The target is an archaeal GTP-dependent dephospho-CoA kinase: MVSSNLKLSDTHRHLLKHPLGILLRGSTSEVWRKLNLLFKLCNPSPIISVGDYTSLFLHEQGVPVNLYIVNGKVMRKKVKTFKNFHFHISNPPGTISAASWSAIRAALKSGRGCILKVDGEEDLLTLPAILLSPVGGCVIYGQPKEGKVYVPIFPRTKAYVARIVASLKRVK

The starting design is an 81-residue minibinder: MDFFYDVFDEQLSRFKRAVSANPDLDEDELFPLFILFLSELFDPLTSLTSSDDEDDERIIRIFRRFADEIESEFNFDFDFD

Computed backbone of the complex, before any changes:
Amino acid sequence: MVSSNLKLSDTHRHLLKHPLGILLRGSTSEVWRKLNLLFKLCNPSPIISVGDYTSLFLHEQGVPVNLYIVNGKVMRKKVKTFKNFHFHISNPPGTISAASWSAIRAALKSGRGCILKVDGEEDLLTLPAILLSPVGGCVIYGQPKEGKVYVPIFPRTKAYVARIVASLKRVK
Amino acid sequence: MDFFYDVFDEQLSRFKRAVSANPDLDEDELFPLFILFLSELFDPLTSLTSSDDEDDERIIRIFRRFADEIESEFNFDFDFD
């Protein structure tokens, strides 16, 4: 029996309105400067990207991303190397599918440039990405209308996110 | 007068006041607050300085120092090293 899917309730939606990491505001060049400073400060490994626009941005800057978690609608139009993918799952809107955990774990073992294609919505997969990343990594994702978020993976980051995930409703 | 340390001192003071105003904060509540204050520290440091090696190294040192002060005062472990 596959593990249960997790579903975001209205209560948890307000928790996730706040960035899970350092919010990077500004123009493209301002965001890049801040991100480059964080790369120098943290020297993260692995680097995980969630979302098409975030993944395209990091790719264009030459960032050595280890795992792209994307739905593919934007990336596949813009970059030929992203027309193929290494892993593929379904993730219904508002959920963290049970399959996402094993897929992300397997993808992180595969090395740099790995692509996980998500049918549905990939946004909530930021949470399993944080939890499955080794300490010392980072997760970078887009915060709608605000900018990009850099999540340094510390033990406390993982503990904070684990509490959120533990409170989500199990569904079939 | 050093711009970088003025920004650092002001942000550290603001963080300490925010924590003092909320004496029941636990570790899980302190972490998001710290992240918020780090995010706010970035804006003046990057918007009011040049993107060159000297300023970038100063900004990195300020971030490390901010994290170190919070670790020391609140016994709250970040691993920026």

The site centres on a hydrophobic patch formed by target Ile22, Leu24, Leu37, Leu38 and Leu41. The target's basic Arg33, Lys34 and Lys40 line one flank, while Arg156 and Arg163 accompany Phe154 and Tyr160 on another. The binder engages this surface through its second and third helices and two loop segments. All structures and binding outcomes described here are computed predictions rather than measurements.

The first design changes phenylalanine 31 to tyrosine and phenylalanine 78 to methionine. Phe31, on the binder's second helix, rests against target Arg156, Thr157 and Tyr160, and Phe78, in its tail, meets target Phe154. The pair is predicted to be advantageous, and this design becomes the incumbent, the basis for further swaps. Tyr31 keeps the ring contacts and adds a hydrogen bond to the backbone of target Leu20, while Met78 also reaches target Arg156. Either addition could explain the gain.

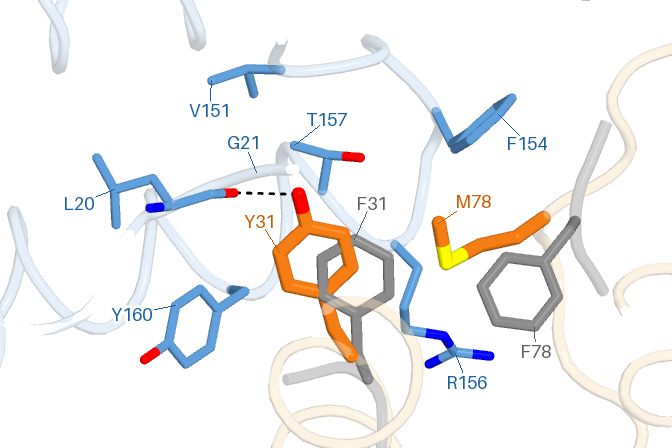
Phenylalanine 31 to tyrosine and phenylalanine 78 to methionine, with old side chains gray, new ones orange, and target residues including Leu20, Phe154 and Arg156 blue. These views use one predicted model apiece and draw its polar contacts as dashes; the text counts only contacts that most of the models share.

Next come tyrosine 31 to glutamine and phenylalanine 80 to tryptophan, the latter at a tail position touching target Leu41, Cys42 and Phe154. Predicted binding is much weaker. Trp80 keeps the same partners, but Gln31 trades the ring contacts and backbone bond for a hydrogen bond to target Thr157, probably a poor exchange.

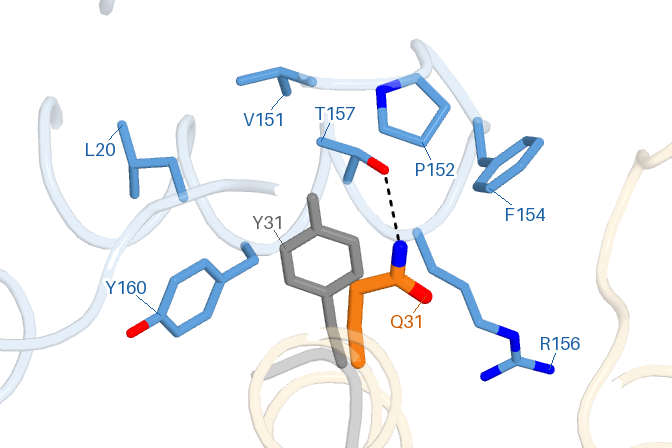
Tyrosine 31 to glutamine, with target Leu20, Arg156, Thr157 and Tyr160.

Aspartate 28 to glutamate lengthens a side chain that forms salt bridges with target Arg156 and Arg163, and threonine 49 to tryptophan replaces a loop residue hydrogen-bonded to target Arg33. The design is predicted to bind more weakly. Glu28 bridges only to Arg163, and Trp49 lies against target Arg33, Lys34 and Leu37 without hydrogen bonding. Added bulk seems not to repay the lost polar contacts.

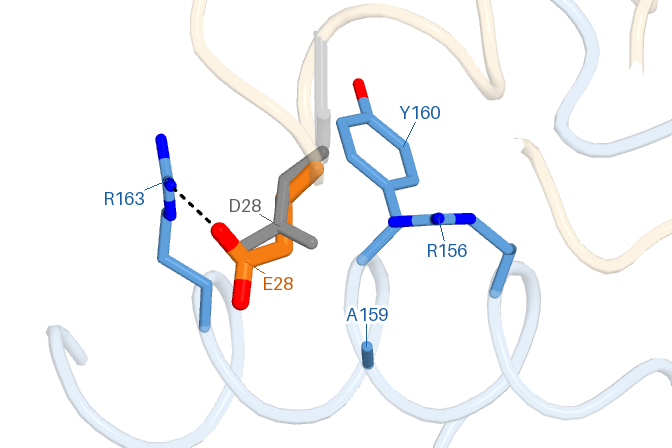
Aspartate 28 to glutamate, with target Arg156, Ala159 and Arg163.

Tyrosine 31 to valine is combined with arginine 64 to alanine, where the third helix leans on target Leu41. These swaps are predicted to be damaging. The binder shifts, Val31 meets target Phe154 in place of the tyrosine's partners, and Ala64 makes no lasting contact. The shorter side chains may be unable to hold the earlier arrangement.

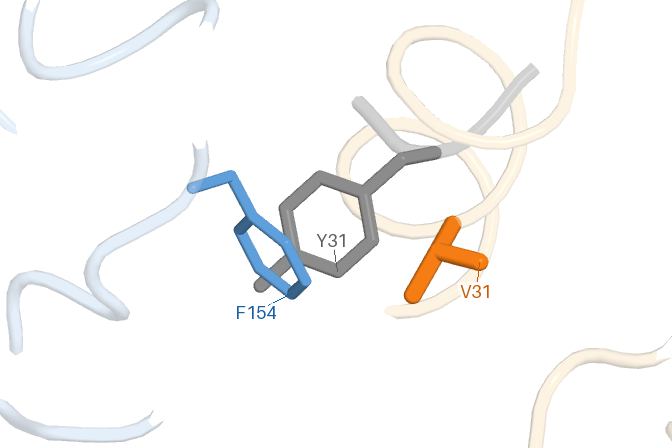
Tyrosine 31 to valine beside target Phe154, with the old binder overlaid on the new pose.

Another design changes phenylalanine 42 to leucine and phenylalanine 80 to tyrosine. Phe42, on the second helix, spans target Ile22, Leu24, Lys34, Leu37 and Leu38. Predicted binding is weaker. Leu42 retains only Lys34, and Tyr80 keeps target Phe154 but leaves Leu41 and Cys42. Either loss of nonpolar contact could contribute.

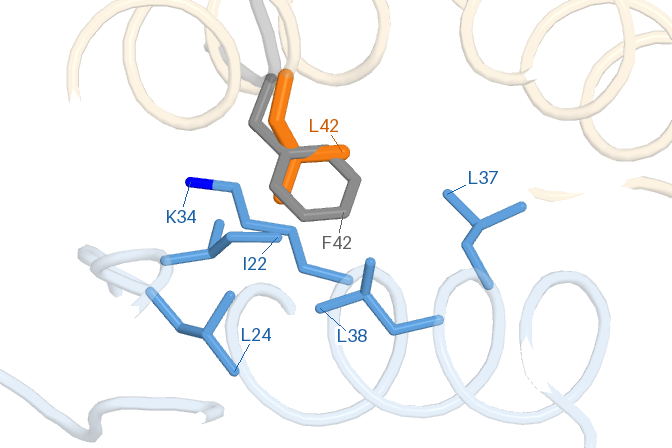
Phenylalanine 42 to leucine, with target Ile22, Leu24, Lys34, Leu37 and Leu38.

Tyrosine 31 to phenylalanine comes with aspartate 56 to glutamate, at a third-helix position paired with target Arg33 and Lys40. The combination is predicted to be severely damaging. Phe31 keeps its packing without the bond to target Leu20, and Glu56 keeps the Lys40 bridge but loses Arg33. Both swaps look conservative, yet each removes a polar link that may help locate the binder.

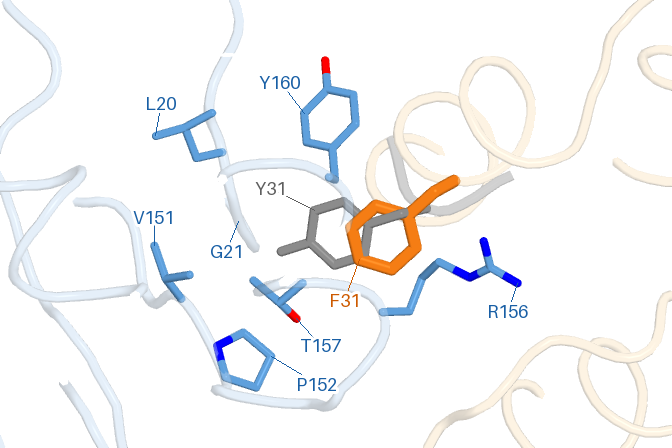
Tyrosine 31 to phenylalanine, with target Leu20, Gly21 and Tyr160.

Aspartate 28 to alanine removes the charge facing target Arg156 and Arg163, while leucine 38 to threonine alters a binder residue resting on target Ile22. Weaker binding is predicted. Thr38 still touches Ile22, but Ala28 reaches only target Ala159, and binder Asp56 parts from target Lys40. The missing salt bridges are a plausible cause.

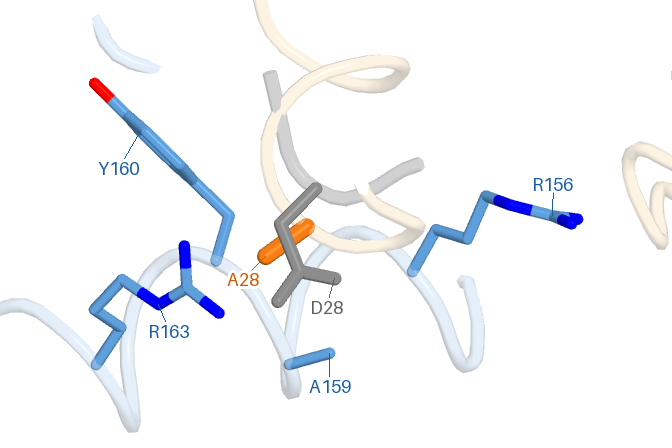
Aspartate 28 to alanine, with target Arg156, Ala159 and Arg163.

Phenylalanine 4 to serine, at a first-helix position with no persistent target contact, accompanies tyrosine 31 to phenylalanine. This design is predicted to bind far more weakly. The only evident interface change is the lost bond to target Leu20. That points to the tyrosine hydroxyl, although Ser4 might also unsettle the binder's fold.

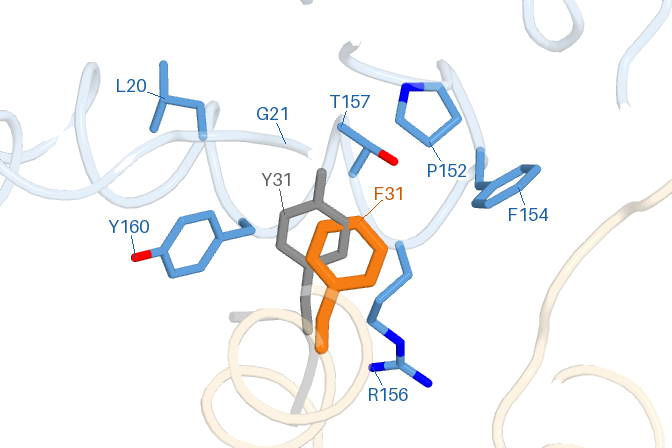
Tyrosine 31 to phenylalanine, with target Leu20, Phe154 and Tyr160.

Tyrosine 31 to phenylalanine is then paired with leucine 36 to glutamate, at a second-helix position that does not engage the target. The pair is predicted to be damaging. Glu36 finds no partner, the bond to target Leu20 again disappears, and packing thins at target Ile22, Leu37 and Arg156. A new backbone hydrogen bond from binder Asn75 to Arg156 apparently cannot compensate.

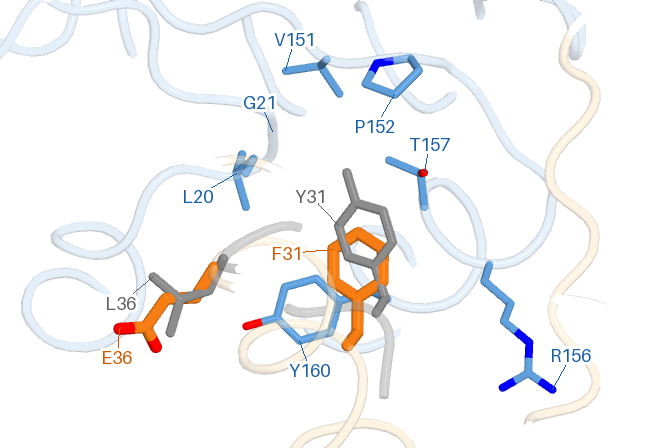
Tyrosine 31 to phenylalanine and leucine 36 to glutamate, with target Leu20, Arg156 and Tyr160.

The next design changes tyrosine 31 to glutamate and phenylalanine 63 to alanine. Phe63 extends from the third helix onto target Leu41. Predicted binding is far weaker, and the binder cannot be placed reliably. There are no new contacts to interpret, though removing both rings probably costs considerable packing.

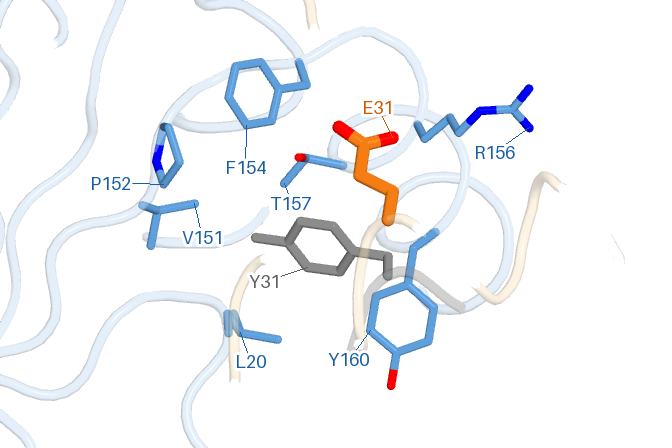
Tyrosine 31 to glutamate, with target Leu20, Arg156 and Tyr160.

On the second helix, glutamate 27 to leucine replaces a salt-bridge partner of target Arg156, and isoleucine 35 to asparagine replaces a residue lying over target Gly21, Ile22 and Pro152. The design is predicted to bind more tightly and becomes the incumbent. Leu27 still rests on Arg156, while Asn35 touches only Gly21. Elsewhere, binder Asp28 and Ser39 gain packing with target Tyr160 and Leu23 respectively, and the backbone of binder Phe76 bonds to Arg156. The benefit may come from this closer seating of other residues.

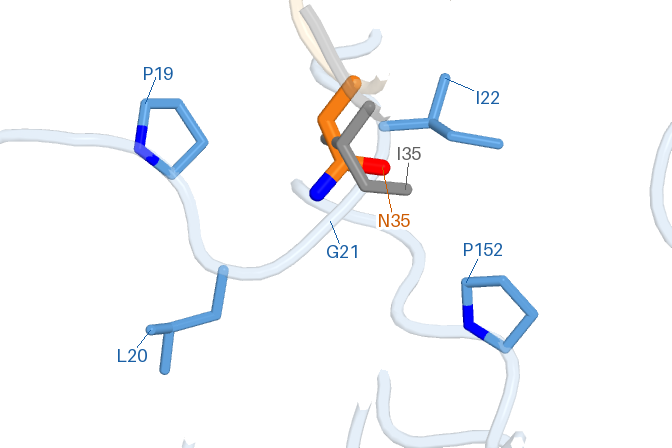
Isoleucine 35 to asparagine, with target Gly21, Ile22 and Pro152.

Phenylalanine 3 to isoleucine and phenylalanine 76 to isoleucine follow. Phe3 has no regular target partner, and Phe76 meets target Arg156 through its backbone. The swaps are predicted to be highly damaging, leaving no dependable model of the complex. The earlier contacts do not explain this, though either ring might support the binder's own structure.

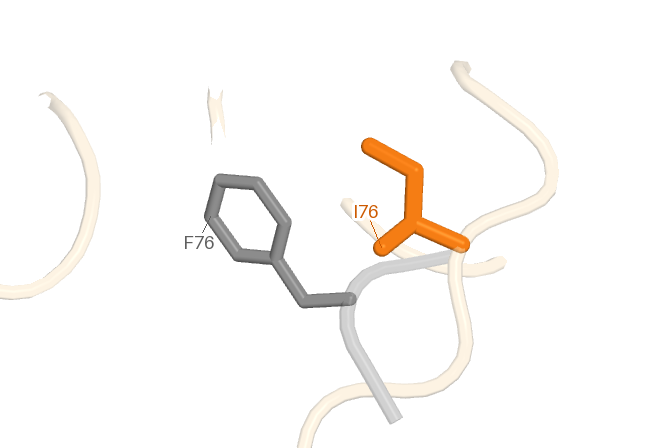
Phenylalanine 76 to isoleucine, with the variant overlaid on the earlier design's pose.

Phenylalanine 34 to leucine, at a binder position without sustained target contact, joins phenylalanine 42 to leucine over the hydrophobic patch. Predicted binding is weaker than the incumbent's. Leu42 holds only target Lys34, and binder Tyr31 and Phe63 lose target Arg156 and Ile22 respectively. Looser packing may outweigh the polar contacts gained at target Leu20 and Arg163.

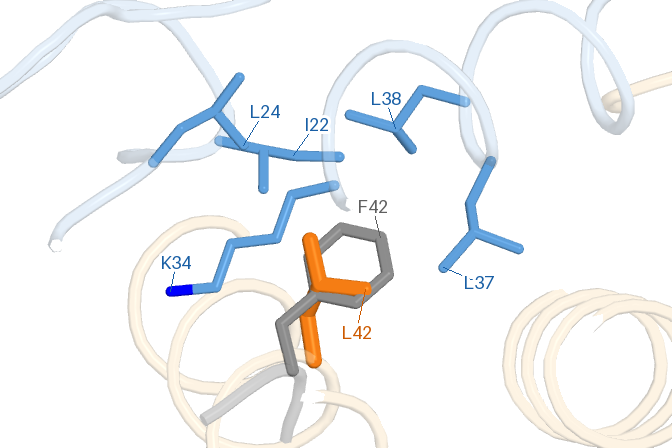
Phenylalanine 42 to leucine, with target Ile22, Lys34 and Leu37.

Phenylalanine 42 to leucine is also combined with methionine 1 to serine, at a terminus that makes no stable contact with the target. Predicted binding is stronger, and both swaps pass into the incumbent. Ser1 remains free, Leu42 only grazes the patch, and binder Asp28 gains a salt bridge to target Arg156. The contacts explain little beyond that bridge, and the differing outcomes with Leu42 suggest that the accompanying swap matters.

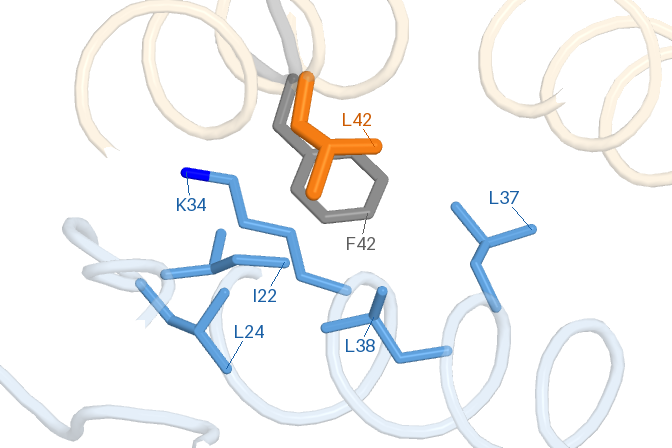
Phenylalanine 42 to leucine, with target Ile22, Leu24, Lys34 and Leu38.

Threonine 49 to glutamine and serine 50 to glutamate alter the loop that holds target Arg33 through backbone hydrogen bonds and the threonine hydroxyl. The design is predicted to bind much more weakly. The binder moves, neither new residue keeps hold of the target, and binder Thr46 loses its backbone bond to Arg33. Loop shape appears to matter more here than an added negative charge.

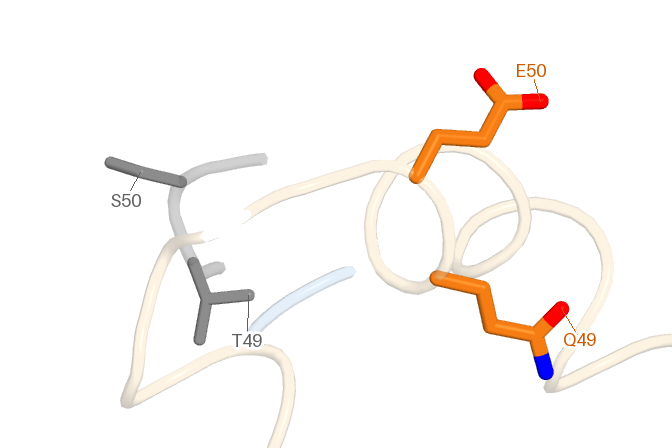
Threonine 49 to glutamine and serine 50 to glutamate, with the old binder overlaid on the new pose.

Isoleucine 60 to valine trims a third-helix residue set against target Leu37, Lys40 and Leu41, while aspartate 81 to asparagine neutralizes a terminal side chain with no fixed partner. The pair is predicted to be strongly damaging. Val60 loses those contacts, and salt bridges from binder Asp28 to target Arg156 and from binder Asp43 to target Arg25 vanish. Valine may be too short, although the lost charge could also contribute.

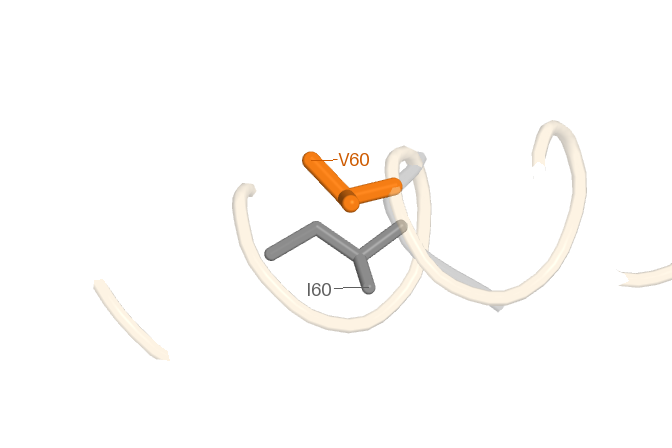
Isoleucine 60 to valine, with the old binder overlaid on the new pose.

The best design overall carries Ser1, Leu27, Tyr31, Asn35, Leu42 and Met78. Its interface is confidently modelled, and it is predicted to bind far more tightly than the starting design: SDFFYDVFDEQLSRFKRAVSANPDLDLDELYPLFNLFLSELLDPLTSLTSSDDEDDERIIRIFRRFADEIESEFNFDMDFD

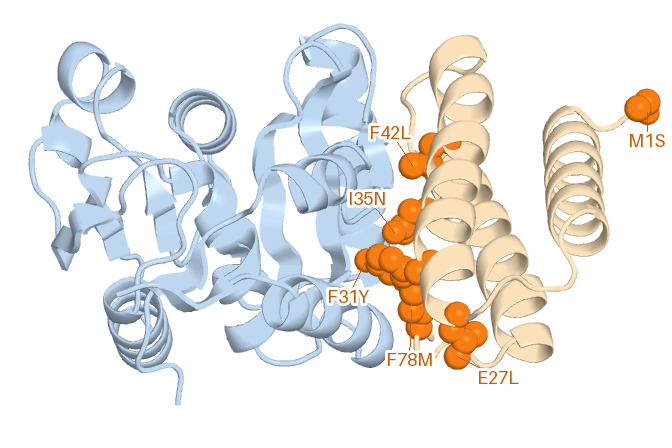
The whole final complex, with the target pale blue, the binder pale orange, and side chains that differ from the start as orange spheres.

Because the swaps come in pairs, preferences at single positions remain inferences. The predictions most consistently favor tyrosine at binder position 31, with its ring against target Arg156, Thr157 and Tyr160 and its hydroxyl on the Leu20 backbone. They favor aspartates at binder positions 28 and 56 facing the basic flanks, and a loop with small, polar Thr49 and Ser50 around target Arg33. Large hydrophobic side chains at binder positions 60, 63 and 80 cover target Leu41, while Met78 reaches target Phe154 and Arg156.

Binder positions 27, 35 and 42 allow more latitude, accepting leucine, asparagine and leucine in suitable combinations. The predictions argue against removing the Tyr31 hydroxyl, lengthening or removing the bridging aspartates, enlarging the loop residues, or shortening the side chains over target Leu41. They also counsel care with binder phenylalanines whose rings make no direct contact with the target.